# Nanobody substitutions against the polyketide-8 synthase acyl carrier protein

The target was the polyketide-8 synthase acyl carrier protein from an Acidobacteriota bacterium.

Target sequence: MTLDEAQVAKIRTLIAEIIEVEEDQIGPQTRFEDLGADSLRAIEIMAQLEKTFGVSIHQDRLAEMTTLQGVCTVMQGSPPEEVKACGVTAS

Starting nanobody, numbered sequentially along the chain: QVQLQESGGGLVQAGGSLRLSCTVSGRTSSTFTLGWFRQAAGKGREFVAAMKWSIDMTYHTDSVKGRFTISKDSAKNTMYLQMNSLKPEDTAVYYCAHSSGRIRSLIRGEPVNWGQGTQVTVSS

In silico complex, binder last:
Amino acid sequence: MTLDEAQVAKIRTLIAEIIEVEEDQIGPQTRFEDLGADSLRAIEIMAQLEKTFGVSIHQDRLAEMTTLQGVCTVMQGSPPEEVKACGVTAS
Amino acid sequence: QVQLQESGGGLVQAGGSLRLSCTVSGRTSSTFTLGWFRQAAGKGREFVAAMKWSIDMTYHTDSVKGRFTISKDSAKNTMYLQMNSLKPEDTAVYYCAHSSGRIRSLIRGEPVNWGQGTQVTVSS
Repeated sequence: MTLDEAQVAKIRTLIAEIIEVEEDQIGPQTRFEDLGADSLRAIEIMAQLEKTFGVSIHQDRLAEMTTLQGVCTVMQGSPPEEVKACGVTAS
Repeated sequence: QVQLQESGGGLVQAGGSLRLSCTVSGRTSSTFTLGWFRQAAGKGREFVAAMKWSIDMTYHTDSVKGRFTISKDSAKNTMYLQMNSLKPEDTAVYYCAHSSGRIRSLIRGEPVNWGQGTQVTVSS
């Protein structure tokens, strides 16, 4: 999918809700495990993103979803070698 | 002060459908959670479904996944619970709940405002 700034903000809010931190603690390359997230929270993030955005995320990409930047790359359907910035290039 | 008003409960045969409504009034933050809980006779109140209002993030308990859908109408400040394929075990008083906190805090039953409840009865 194509991600604009509003959708990236929704993704950040969703992740913050799941791992129970403030949104401003989540920078593009902040590792969720450094904020206290475990593998159960990572699976929950994937499931909630699929449901909230109506997308299908292949389970083998879960390992890439450790930062907001990784999540955005997966959400946009980009292969792991083509990392994409989370909407920051437009600002 | 948040006020919650449920409606839409009633008697329905097994396999039928009902839509519950919960209208929110009063002042609340821009980031709040609404949920549905139910209480069958002689049992404790249990979580059914919830949503984070600002981002449409939703949770459902396992026993209702695929049958119940939570949604909202932002213009009317109203949350809905569409209940399909109803079973006699869904019979309960259904409560709307509000929290200014995180969705997990609401699921745990921690600091919420409650509505008065609406009875749902599913006959066999």

All structures and binding effects described here were computed, not observed in experiments.

## R102P

The substitution R102P in the nanobody's CDR3 lowered predicted affinity. The arginine had rested against target residues E17, E20 and V21, hydrogen-bonded to the V21 backbone and formed a salt bridge with E22. The proline variant could not be placed reliably on the target. Proline donates no hydrogen bonds and constrains the backbone, and either property may have mattered. The starting design remained the baseline.

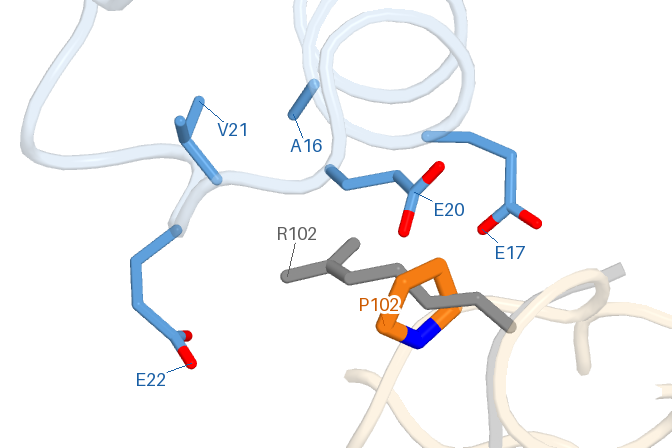
R102P near target residues E17, E20, V21 and E22, with the old side chain in gray, the new one in orange and the target's residues in blue. The close-ups each come from a single predicted structure, whose polar contacts are dashed; only those that persist from model to model count as bonds in the text.

## I55S

With I55S in CDR2, predicted affinity fell sharply. The isoleucine had lain against K10, T13 and L14 on a target helix, whereas the serine variant had no dependable binding geometry. A small, polar side chain probably could not cover the nonpolar surface these residues offered. I55 was kept.

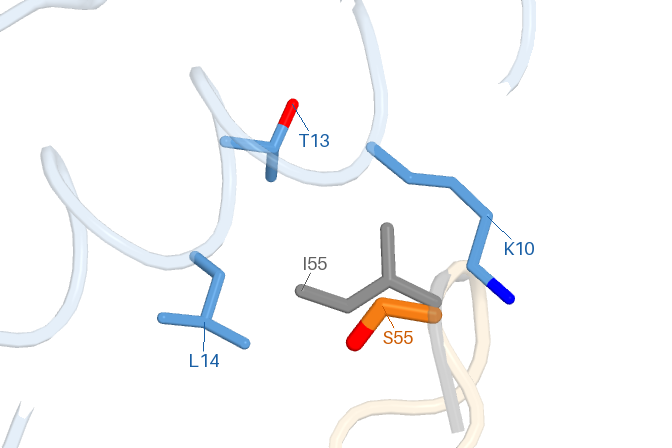
I55S laid onto the earlier design's pose, beside target residues K10, T13 and L14.

## I55H

The I55H variant ranked far worse than the baseline, and its position on the target was also uncertain. Histidine restored bulk, but as a flat, polar ring. The result suggested that size alone could not reproduce the fit of isoleucine against the target's K10, T13 and L14.

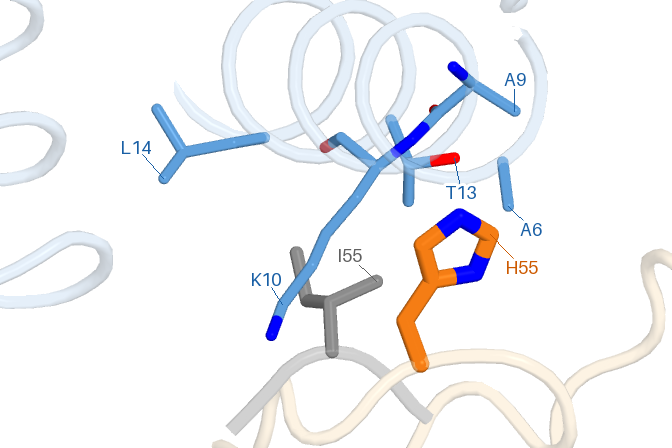
I55H beside target residues A6, A9, K10, T13 and L14.

## R102H

Predicted affinity rose with R102H in CDR3. Histidine preserved the arginine's contacts with target residues E17, E20 and V21, including the hydrogen bond to the V21 backbone, but gave up the salt bridge with E22. That ion pair was evidently dispensable in the model. The shorter side chain may have sat more easily where the target's helix gave way to a loop, although the contacts alone did not explain the gain. This variant became the baseline.

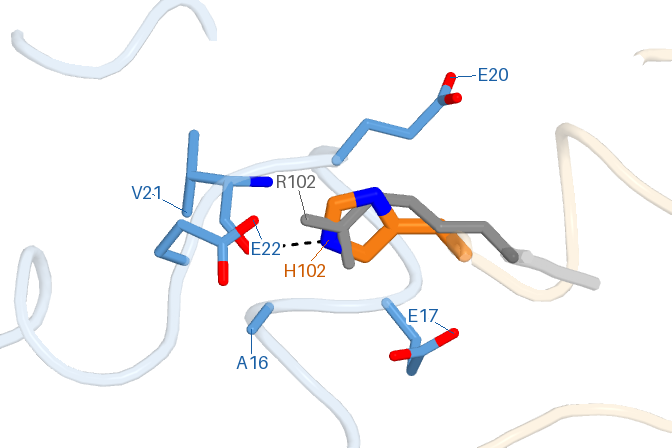
R102H beside target residues A16, E17, E20, V21 and E22.

## R108L

R108L, farther along CDR3, was predicted to be very harmful. The arginine had formed a salt bridge with E20 in the target's loop, while leucine made no lasting contact with the target. The nanobody's R104 also lost a contact with target I18. Removing the charge therefore seemed both to cost an ion pair and to disturb another part of CDR3. R108 stayed.

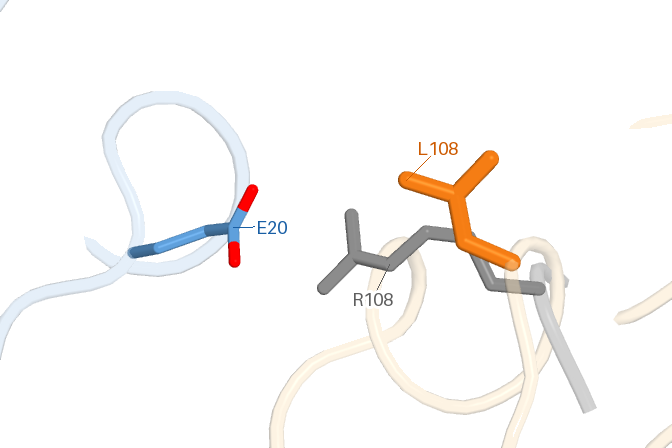
R108L and target residue E20.

## S105Q

Predicted affinity was essentially unchanged by S105Q in CDR3. Serine had only grazed the target's E20, and the longer glutamine did the same. Both are neutral and polar, and neither appeared to contribute much at this edge of the interface. The baseline retained serine.

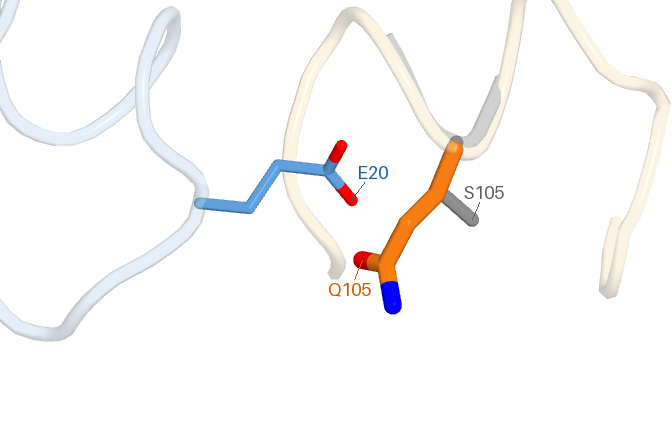
S105Q and target residue E20.

## H102K

Replacing the baseline's histidine with lysine, H102K, increased predicted affinity. Lysine kept the contacts with target E17 and E20 and the hydrogen bond to the V21 backbone. It no longer lay against V21, but it added a salt bridge with E17.

The starting arginine had also been positive, yet had paired with E22, so the placement of the charge probably mattered as well as its sign. K102 was carried forward in the new baseline.

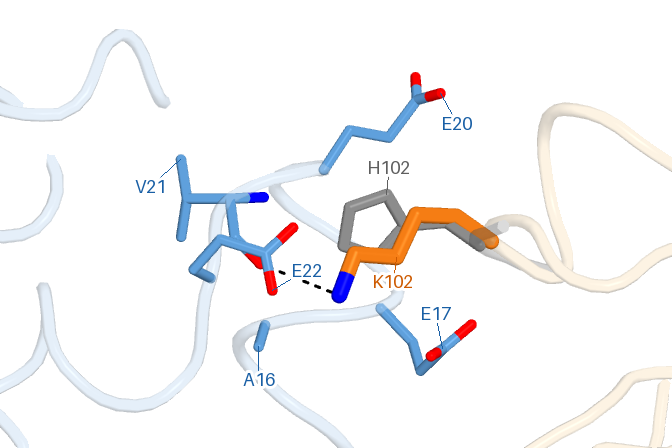
H102K beside target residues A16, E17, E20, V21 and E22.

## S105E

The S105E variant ranked worse. Where the CDR3 serine had merely brushed the target's E20, glutamate brought a second negative charge close to it. Since the similarly sized glutamine had been harmless, repulsion was a likelier cause than crowding. The substitution was not retained.

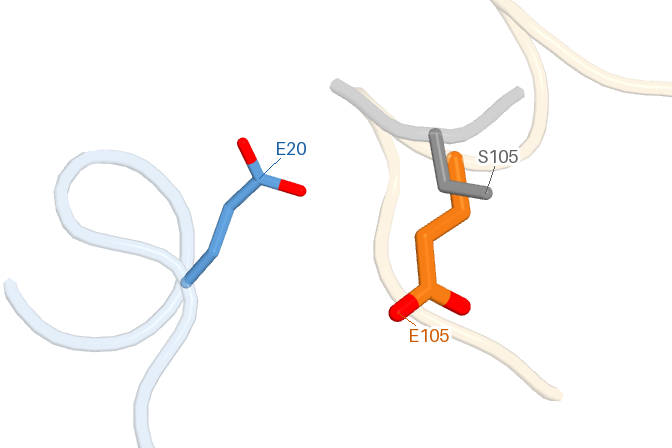
S105E and target residue E20.

## I103N

I103N in CDR3 caused a large decrease in predicted affinity. The isoleucine had hydrogen-bonded to target E17 through its backbone and had also nestled against that residue. No trustworthy arrangement of the complex emerged with asparagine. Because the backbone could in principle still have made its bond, the loss pointed to a role for the branched, nonpolar side chain. I103 remained in place.

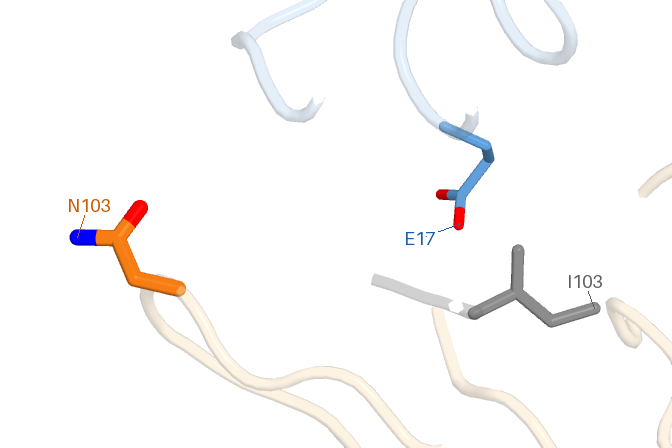
I103N laid onto the earlier design's pose, beside target residue E17.

## K102D

Predicted affinity fell steeply with K102D. Lysine had paired with the target's E17, touched E20 and donated a hydrogen bond to the V21 backbone, whereas the aspartate variant could not be positioned with confidence. Aspartate has no side-chain donor, and its negative charge would be expected to repel E17, E20 and E22. The baseline kept its lysine.

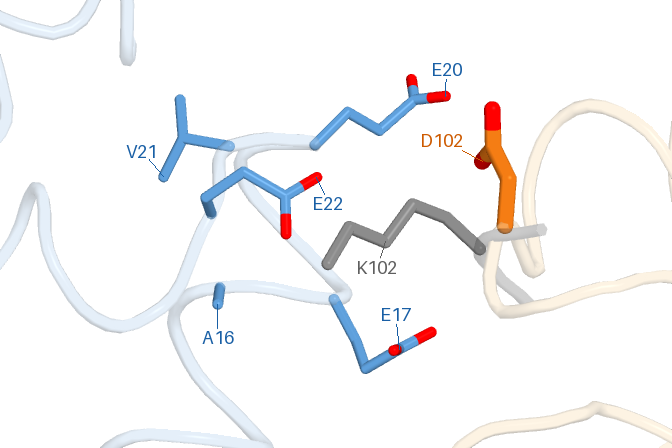
K102D laid onto the earlier design's pose, beside target residues A16, E17, E20, V21 and E22.

## Y59L

In CDR2, Y59L was predicted to be harmful. The tyrosine had hydrogen-bonded to E44 and rested against E44 and Q48 on a target helix. Leucine only skimmed target Q48 and K51, and the salt bridge between the nanobody's K102 and target E17 disappeared too. Tyrosine's broad ring and terminal hydroxyl probably gave it a reach and bonding ability that leucine lacked. Y59 was kept.

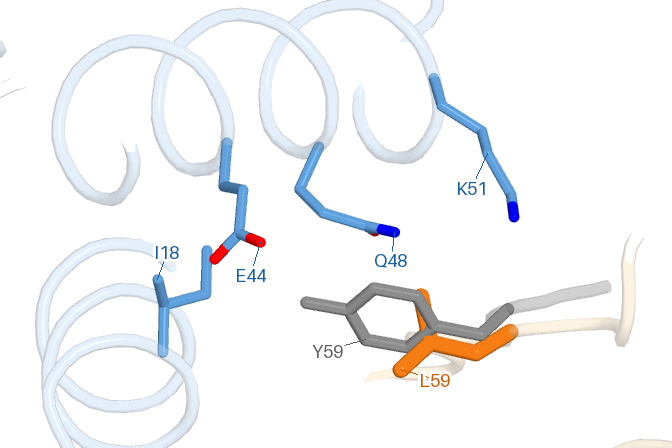
Y59L beside target residues I18, E44, Q48 and K51.

## R108H

R108H decreased predicted affinity. Like leucine before it, histidine lost the salt bridge with target E20 and found no persistent contact in its place. It is shorter than arginine and mostly uncharged at neutral pH, so both results were consistent with a need for a long, positive side chain. The baseline did not change.

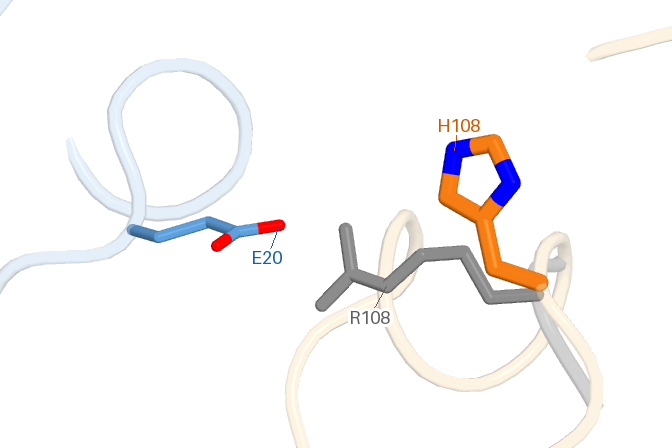
R108H and target residue E20.

## I103S

The I103S variant ranked far worse. Serine retained the backbone hydrogen bond to target E17 and added a side-chain bond to it, but lacked the isoleucine's snug contact. Over in CDR2, Y59 lost its hydrogen bond to target E44 and its contacts with E44 and Q48.

Together with I103N, this suggested that the nonpolar bulk of I103 helped seat the wider interface, a role for which an extra hydrogen bond did not compensate. Isoleucine stayed.

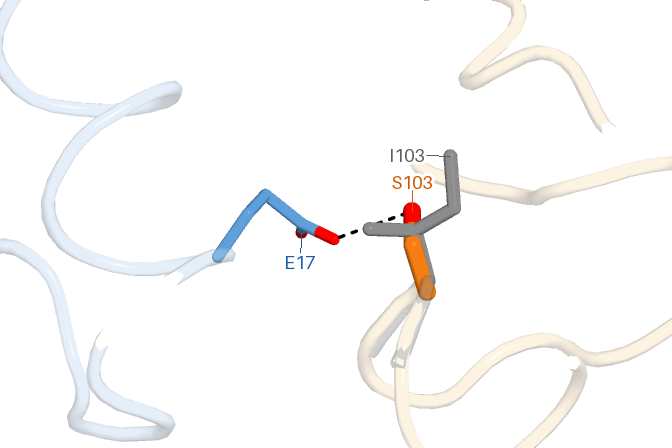
I103S and target residue E17.

## K102N

K102N was predicted to be strongly harmful. Asparagine made only glancing contact with target E17 and E20, losing both the lysine's salt bridge with E17 and its hydrogen bond to the V21 backbone. The nanobody's K52 gained a contact with target T13, but Y59 no longer rested against E44 and Q48, nor I103 against E17.

Histidine had been serviceable here without a salt bridge, so lost charge was unlikely to be the whole explanation. Asparagine may also have been too short to bond to V21. K102 was retained.

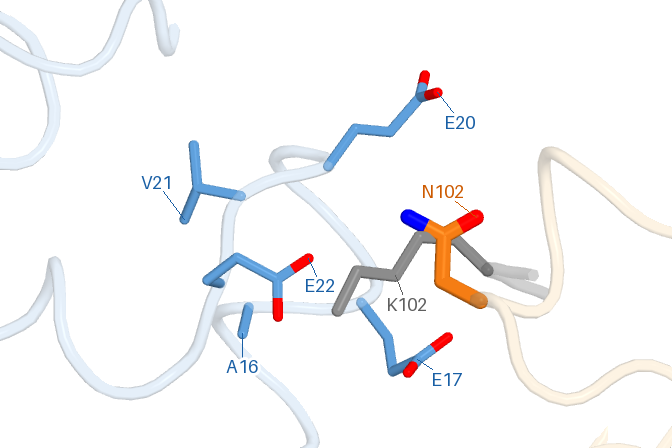
K102N beside target residues A16, E17, E20, V21 and E22.

## R104K

With R104K in CDR3, predicted affinity increased. The arginine had lain against target I18 and E20 and formed salt bridges with E20 and E44, while sitting near the target's positively charged R41. Lysine kept the contacts with I18 and E20 and the bridge to E44, and it remained close to R41. It exchanged the E20 salt bridge for a hydrogen bond to the I18 backbone.

The compact amino group may have suited this spot better than arginine's broad guanidinium, and E20 still had a partner in the nanobody's R108. This variant became the baseline.

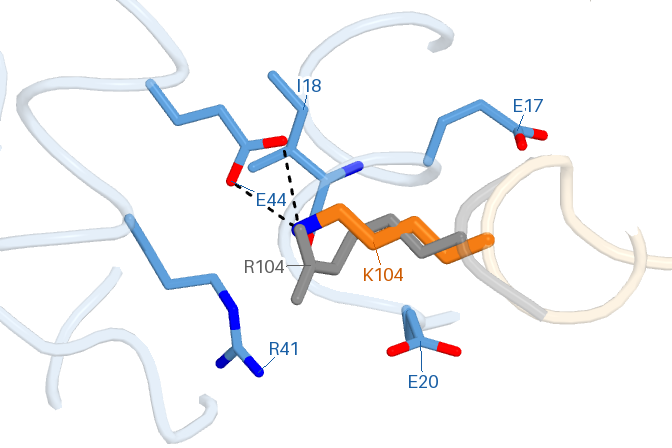
R104K among target residues E17, I18, E20, R41 and E44.

## I55M

Predicted affinity fell markedly with I55M in CDR2. The isoleucine's contacts with target K10, T13 and L14 gave way to a complex with no well-defined geometry. Methionine is hydrophobic and similar in volume, but it is unbranched and more flexible. Taken with serine and histidine, it suggested that the site depended on isoleucine's particular shape as well as its nonpolar character. The substitution was not carried forward.

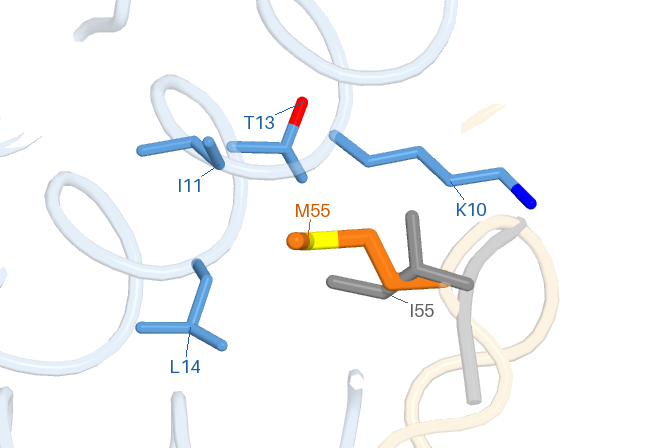
I55M laid onto the earlier design's pose, beside target residues K10, I11, T13 and L14.

## The final design

The best design overall carried R102K, reached by way of histidine, and R104K. It ranked far better than the starting nanobody, and its predicted interface was of moderate confidence. In this model K102 still touched target E17 and bonded to the V21 backbone, although its earlier salt bridge with E17 was no longer evident.

Final sequence: QVQLQESGGGLVQAGGSLRLSCTVSGRTSSTFTLGWFRQAAGKGREFVAAMKWSIDMTYHTDSVKGRFTISKDSAKNTMYLQMNSLKPEDTAVYYCAHSSGKIKSLIRGEPVNWGQGTQVTVSS

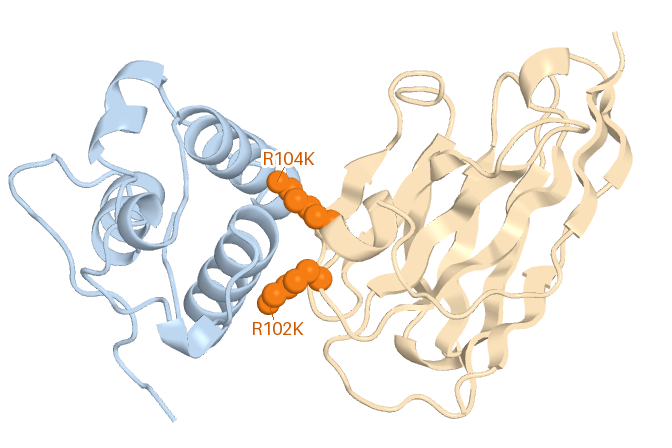
The whole final complex, with the target in pale blue, the nanobody in pale orange and the side chains that differ from the start as orange spheres.

## What the target wants from a binder

The predictions favored positive, hydrogen-bonding side chains in CDR3, facing the target's acidic surface at E17, E20 and E44. Lysine was preferred to arginine at nanobody positions 102 and 104, where it bonded to the target backbone at V21 and I18, respectively. Arginine was the best residue tried at 108, where it reached E20.

The predictions also favored branched, nonpolar isoleucine at 55, against the target's K10, T13 and L14, and at 103, against E17. Tyrosine suited position 59, where it met target E44 and Q48. In CDR2, K52 paired with target E17, M57 lay against L14, E17, I18 and Q48, and T58 hydrogen-bonded to Q48 and K51. These residues were never varied, so their preferences remained untested.

The predictions disfavored acidic residues at 102 and 105, proline or asparagine at 102, polar replacements for either isoleucine, and even methionine at 55. Leucine at 59 and the loss of the charge at 108 were also unfavorable, while position 105 tolerated a neutral, polar exchange.